A binder for this site on the KTSC domain-containing protein from Campylobacterales has to satisfy several kinds of chemistry at once. The target's strands present nonpolar side chains and backbone groups available for hydrogen bonding, while the surrounding loops are rich in charged residues, mostly basic. Covering such a surface displaces water, so any polar group that becomes buried needs a new partner.

The target sequence is: MKRSIGMKSSHALTNQSVDDEITKISAGNFALGYESKSGLFVVQNFGRSDTDLNQEVKNWIGKYKRFKFFYASSPKSAFVKECKNYHAFDKKKLDNKTHPKKPEDADYDCPYCN

The starting design, a helical minibinder of 74 residues, is: MNLEKRAKTKEAAEEAIEILKETLDNWEQIDFSPEERRIYREILRETKVVIKYHPGIKELRYLYRRLYRKVYFQ

Backbone model:
């Protein structure tokens, strides 16, 4: 089974690139990483924003080379997607050391934990 | 230099091995989106041409088969 993080092409992790690409104030998901010699996106970290994806991605400038992103319709949708991606990748190789945290006051849980 | 002519060189065989090793080593971290699928296919296509001109390099054929299986069978 092939894994897809459900995000479009990667972009350079710079102020200009983030502003050029993430043009909405919105909840959403991101992946951080780099491009291999062949141009493949190698994922190092996953995250989300419940409110302002642009600002959250910018907080990582200087720590990773490239990012991918995807807008979410709600904090719940962003949490579920972050959980899906976290569980789909080898945790020993991700920089994420702990499971994604629920939105504040969420009455739902990660659907991919047993 | 066209793909066939470059593929005959020792340098092309060495580069193909490096690319295949990097890709396989990072397999658990590489996204499999439409863009990445296109790149995987290109890696495999180019490597197949290199193998044609370097049949004695068993490591190259082994790495090719490993990546091919991951891309097309899981």

All structures and outcomes described here are computed predictions, untested by experiment. Each mutant is made from, and compared with, the working design, meaning the best binder up to that point. Substitutions are always in the binder.

## Serine at position 31

Serine in place of Asp31 produces much weaker predicted binding. From the loop between helices 2 and 3, the aspartate forms a salt bridge with target Lys68, rests against target Ile5 and hydrogen-bonds to its backbone, and pairs its own backbone with that of target Phe41. The mutant cannot be placed reliably on the target, but a short, neutral serine presumably cannot sustain this network. Asp31 stays.

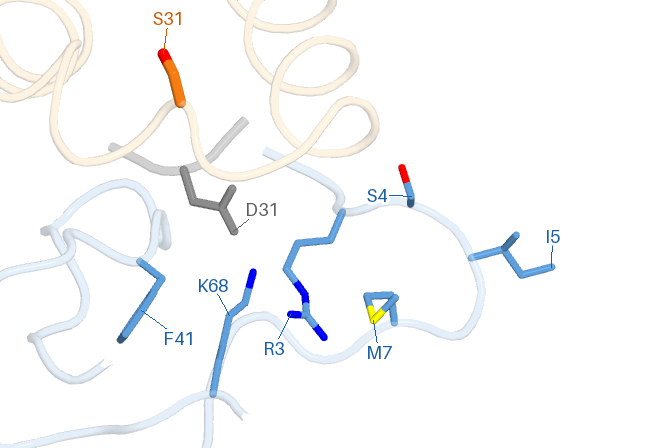
Serine (orange, the new side chain) in place of Asp31 (gray, the old), with target residues in blue, including Ile5, Phe41 and Lys68. Dashes in these pictures mark polar contacts in a single prediction; the description keeps to bonds found in a majority of the models.

## Methionine at position 29

According to the structural model, methionine in place of Gln29 greatly increases binding. This helix 2 position keeps its backbone hydrogen bond to target Val43. Glutamine lies against target Val42 and Lys93 and hydrogen-bonds to the Lys93 backbone, whereas methionine settles among target Phe89, Asp90, Lys93 and Leu94. A better fit of the side chain to this target loop probably accounts for the gain. The mutant becomes the working design.

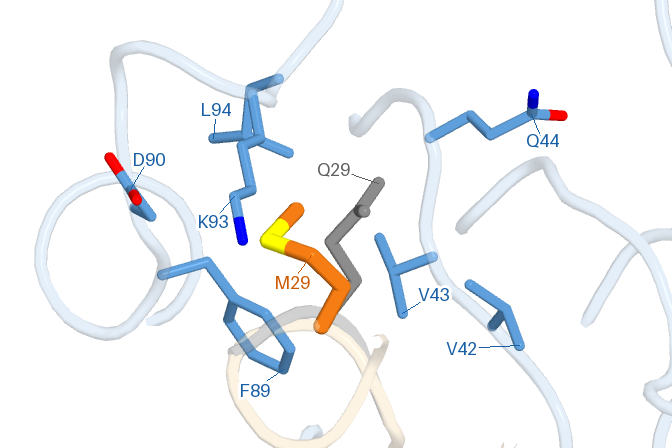
Methionine in place of Gln29, with target Val43, Phe89, Asp90, Lys93 and Leu94.

## Phenylalanine at 26 and lysine at 43

In the modelled complex, the mutant with phenylalanine in place of Asn26 and lysine in place of Ile43 binds far less favorably than the working design. Asn26, in helix 2, ordinarily meets target Val42, and Ile43, in helix 3, meets target Ser38. No dependable arrangement emerges for the mutant, so the added bulk, the added charge or both could be responsible. Neither substitution is kept.

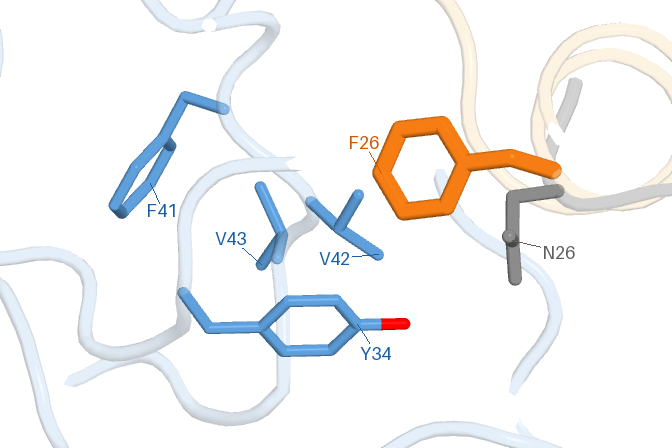
Phenylalanine in place of Asn26, laid onto the earlier design's pose, with target Tyr34 and Val42.

## Lysine at position 31

Lysine in place of Asp31 makes for a much worse predicted binder. The mutant's position on the target is too uncertain for its contacts to be read. The substitution does, however, put a positive charge where a negative one paired with target Lys68, so repulsion may add to the loss of the aspartate's interactions. Asp31 is retained.

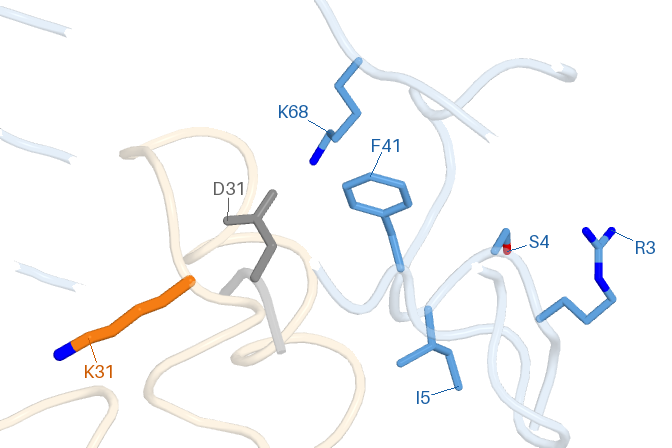
Lysine in place of Asp31, with target Arg3, Ile5, Phe41 and Lys68.

## Leucine at position 31

For computed binding, leucine in place of Asp31 is very harmful. Leucine preserves the backbone pairing with target Phe41 and lies against target Phe41, Val43, Lys68 and Phe89. It gives up the salt bridge and the hydrogen bond to target Ile5. Nearby, binder Glu28 loses its backbone hydrogen bond to target Arg3, and binder Phe32 parts from target Lys2. Nonpolar contact seems a poor exchange for the carboxylate, and the mutant is set aside.

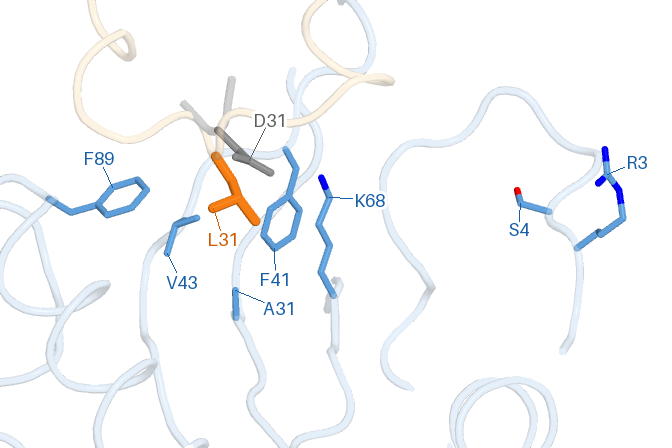
Leucine in place of Asp31, with target Phe41, Val43, Lys68 and Phe89.

## Glutamine at 29 and leucine at 32

The mutant with glutamine in place of Met29 and leucine in place of Phe32 shows much poorer predicted binding. In the working design, Met29 engages the target loop around Lys93, while the binder's loop residue Phe32 lies along target Lys2 and Arg3 and pairs with the Arg3 backbone. The mutant yields no trustworthy complex. Reversing the earlier gain at position 29 could explain the decline, leaving the effect of leucine unknown. Both substitutions are dropped.

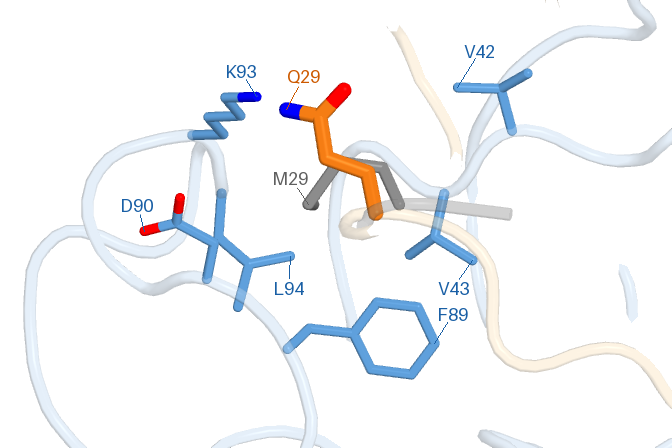
Glutamine in place of Met29, laid onto the earlier design's pose, with target Val43, Phe89, Lys93 and Leu94.

## Glycine at position 33

Glycine in place of Ser33 produces tighter predicted binding. The serine, in the binder's loop, only grazes target Ser4 and Lys68, and glycine keeps just a faint contact with Ser4, so the contacts do not explain the gain. Glycine can adopt backbone angles unfavorable to other residues, which may ease the turn into helix 3. Gly33 joins Met29 in the working design.

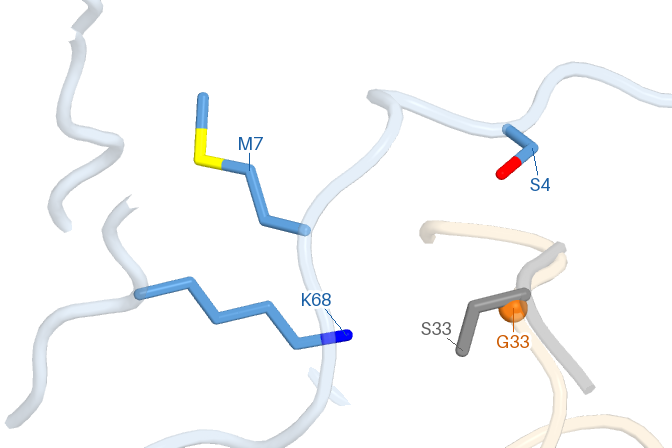
Glycine in place of Ser33, with target Ser4, Met7 and Lys68.

## Aspartate at 28 and tyrosine at 32

According to the model, aspartate in place of Glu28 together with tyrosine in place of Phe32 leaves binding essentially unaffected. The shorter acid in helix 2 keeps a backbone hydrogen bond to target Arg3, but loses the salt bridge to it and sits near the like charge of target Asp90. Tyrosine preserves the backbone pairing with Arg3 and leans on both target Lys2 and Arg3. The effects may be small or may cancel, and neither change is adopted.

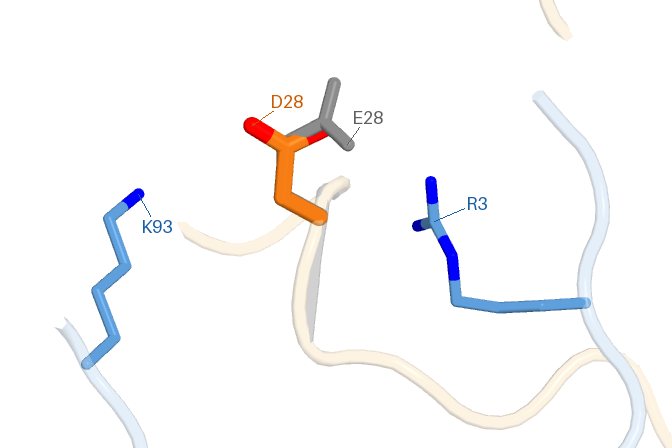
Aspartate in place of Glu28, with target Arg3 and Lys93.

## Tryptophan at 15 and 29

In the modelled complex, the mutant with tryptophan in place of both Glu15 and Met29 binds less favorably than the working design. Glu15, in helix 2, touches target Lys37, but its replacement finds no lasting partner. Trp29 retains target Val43 and Lys93 and adds a hydrogen bond to the backbone of target Asp90, yet loses Phe89 and Leu94. The rigid indole may fit this loop less well than methionine, although the two substitutions cannot be separated. Neither is kept.

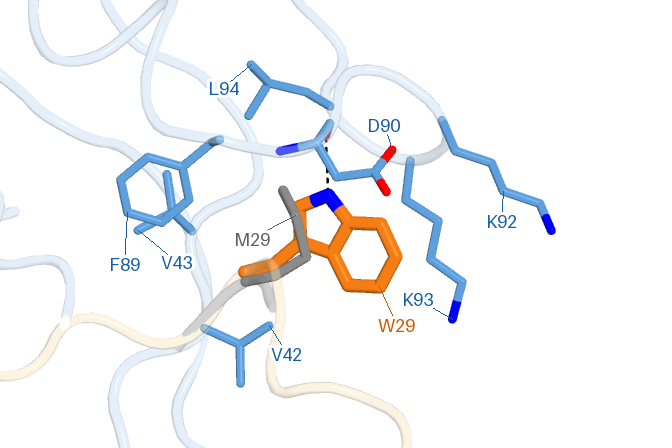
Tryptophan in place of Met29, with target Phe89, Asp90, Lys93 and Leu94.

## Arginine at position 36

Arginine in place of Glu36 makes for a worse predicted binder. The glutamate, in helix 3, covers target Leu40 and forms a salt bridge with target Lys68. Arginine merely brushes target Met1 and Leu40, while binder Thr23 and Ile30 lose contact with target Leu40 and Val42, respectively. Loss of the charge pair is a likely cause, and Glu36 stays.

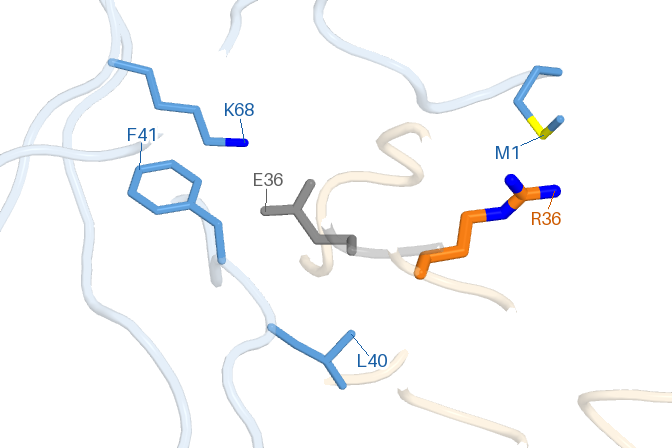
Arginine in place of Glu36, with target Met1, Leu40 and Lys68.

## Leucine at position 39

For computed binding, leucine in place of Ile39 is of little consequence. Isoleucine reaches from helix 3 across target Ser38, Gly39 and Leu40, and leucine still covers the last two. Either isomer appears to supply enough nonpolar surface. The working design keeps Ile39.

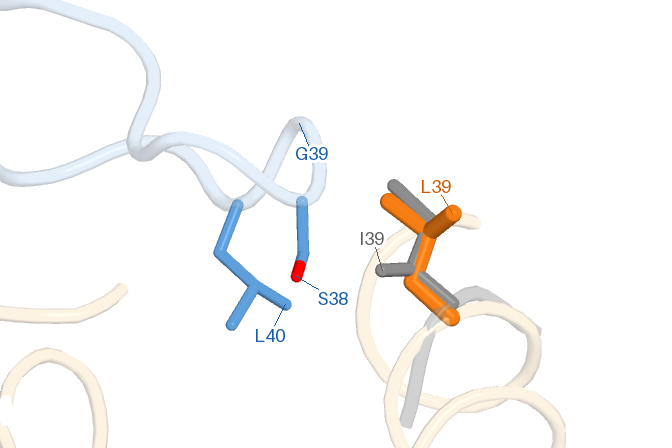
Leucine in place of Ile39, with target Ser38, Gly39 and Leu40.

## Leucine at position 43

The mutant with leucine in place of Ile43 shows roughly unchanged predicted binding. Contact with target Ser38 becomes marginal, and binder Thr23 and Ile30 draw away from target Leu40 and Val42, while binder Ile19 gains target Lys37. Close contact between position 43 and Ser38 thus seems dispensable, or readily offset. Ile43 remains.

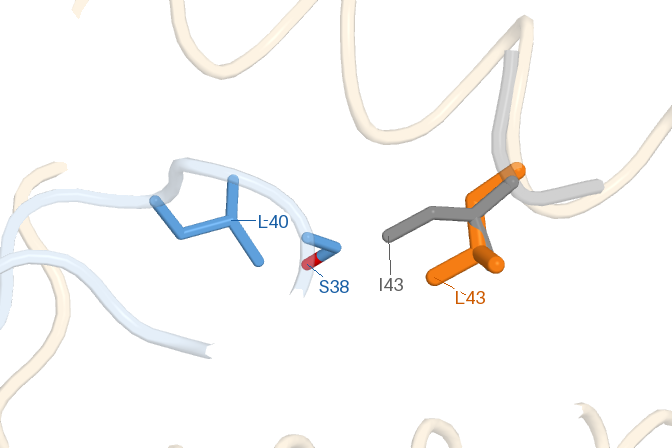
Leucine in place of Ile43, with target Ser38 and Leu40.

## Phenylalanine at 28 and arginine at 74

Phenylalanine in place of Glu28, combined with arginine in place of Gln74, produces essentially unaltered predicted binding. Position 28 gives up its salt bridge and backbone hydrogen bond with target Arg3 for glancing contacts with target Arg3, Phe89 and Asp90. At the binder's C terminus, either residue only skims target Met1 and Lys2. The Arg3 salt bridge appears not to be essential. Neither substitution is carried forward.

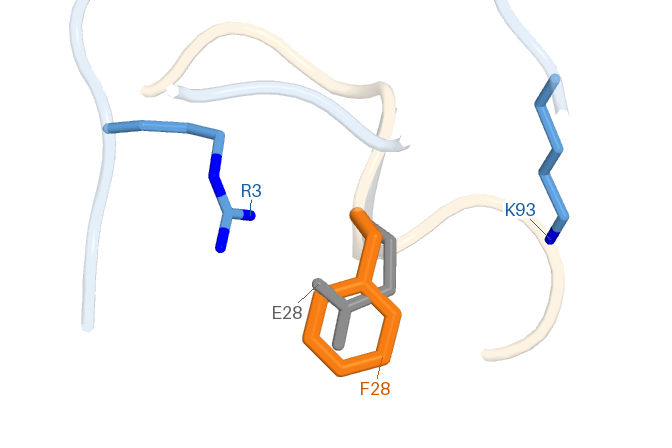
Phenylalanine in place of Glu28, with target Arg3 and Lys93.

## Tryptophan at position 18

According to the model, tryptophan in place of Glu18 leaves binding about the same. The glutamate in helix 2 forms a salt bridge with target Lys37, whereas tryptophan lies against that lysine, and binder Ile30 loses touch with target Val42. Lysine offers a hydrocarbon stem as well as a charge, so one interaction may stand in for the other. Glu18 is retained.

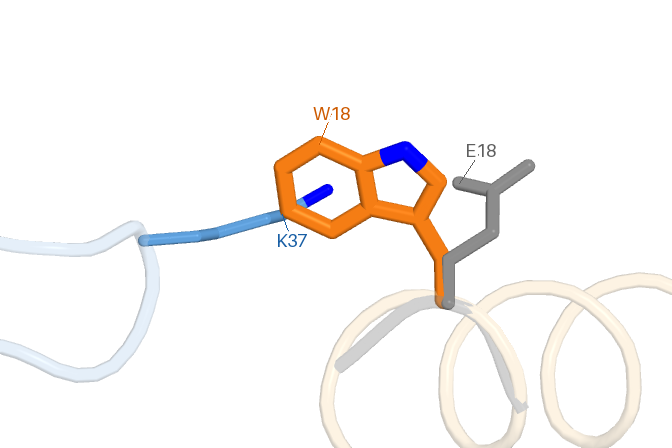
Tryptophan in place of Glu18, with target Lys37.

## Aspartate at position 29

In the modelled complex, the mutant with aspartate in place of Met29 binds about as favorably as the working design. Aspartate keeps the backbone bond to target Val43 and trades contact with target Phe89 and Leu94 for a salt bridge to target Lys93. Binder Trp27 and Ile30 gain backbone hydrogen bonds to target Lys2, while binder Asn26 and Ile30 leave target Val42 and binder Glu28 loses its backbone bond to target Arg3. Charge pairing, with these adjustments, seems to be another way of holding the same target loop. Met29 stays.

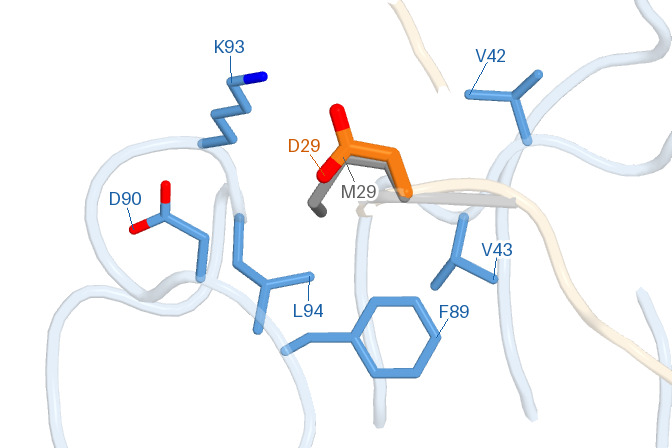
Aspartate in place of Met29, with target Val43, Phe89, Lys93 and Leu94.

## Aspartate at 28 and lysine at 32

Aspartate in place of Glu28, with lysine in place of Phe32, makes for a better predicted binder. Asp28 releases target Arg3 and only grazes target Phe89 and Lys93. Lys32 runs alongside target Lys2 and Arg3, despite their like charges, without the former backbone pairing. Binder Ile30 also loses target Val42, and binder Val71 its hydrogen bond to target Lys2.

These changes, mostly losses, do not explain the improvement. The neutral result for Asp28 with tyrosine hints that lysine matters, but neither substitution is tested alone. Both enter the working design.

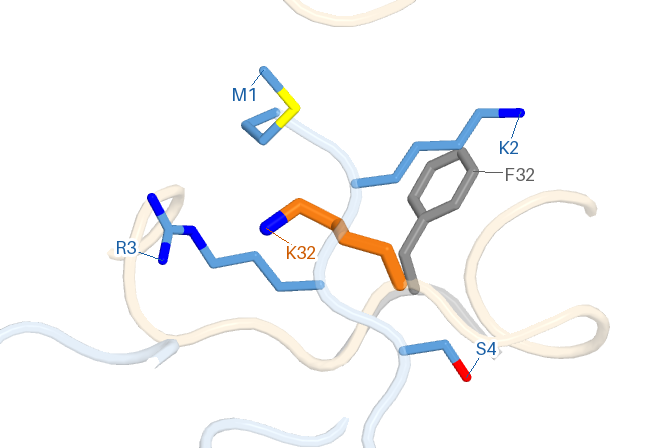
Lysine in place of Phe32, with target Met1, Lys2, Arg3 and Ser4.

## Histidine at 33 and valine at 36

For computed binding, histidine in place of Gly33 together with valine in place of Glu36 is very harmful. Histidine makes only faint contacts with target Ser4, Met7, Lys8 and Lys68. Valine still meets target Leu40 but cannot form the salt bridge to Lys68. Although binder Met29 gains target Asp90, binder Thr23, Asn26 and Lys32 lose their respective links to target Leu40, Tyr34 and Lys2. Earlier mutants suggest that losing either the glycine or the acid could contribute, and both substitutions are rejected.

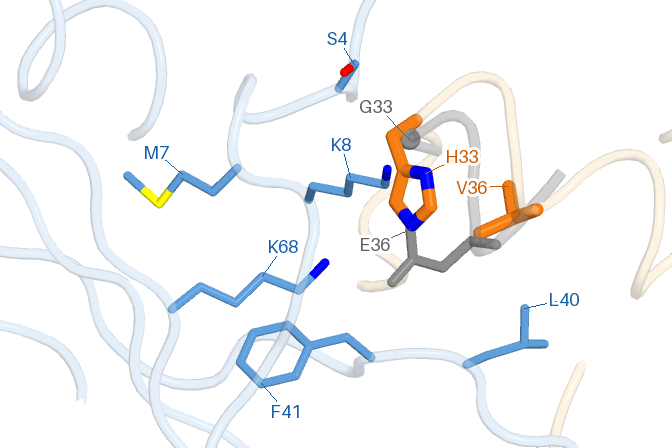
Valine in place of Glu36 and histidine in place of Gly33, with target Ser4, Met7, Leu40 and Lys68.

## The final design and the target's preferences

The best design overall carries Asp28, Met29, Lys32 and Gly33. It is predicted to bind far better than the starting design, through a confidently modelled interface.

Its sequence is: MNLEKRAKTKEAAEEAIEILKETLDNWDMIDKGPEERRIYREILRETKVVIKYHPGIKELRYLYRRLYRKVYFQ

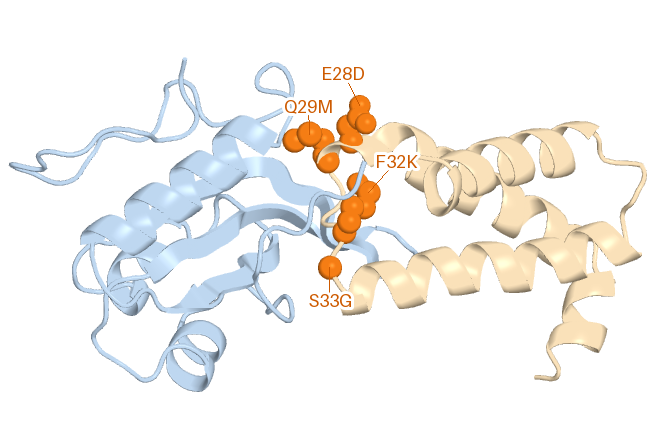
The whole final complex, with the target in pale blue, the binder in pale orange and the side chains that differ from the start as orange spheres.

The predictions favor acidic side chains facing target Lys68. Binder Asp31 combines that salt bridge with hydrogen bonds to the target backbone, and serine, leucine and lysine are all very costly there. Binder Glu36 shares the same lysine, and both mutants that remove it fare worse. Beside these acids, binder Thr23, Ile30, Ile39 and Tyr40 surround target Leu40 with largely nonpolar surface, and leucine serves about as well at position 39.

At binder position 29, the predictions favor a side chain suited to the target loop around Lys93, either flexible methionine or charge-paired aspartate. Glutamine is much poorer, and tryptophan is suspect, though tested only in a pair. Glycine is preferred at binder position 33, as is Lys32 in combination with Asp28, while the pairing of Phe26 with Lys43 is best avoided. The salt bridges to target Arg3 and Lys37 appear replaceable, so those edges leave room for variation, provided the binder keeps its acids at target Lys68.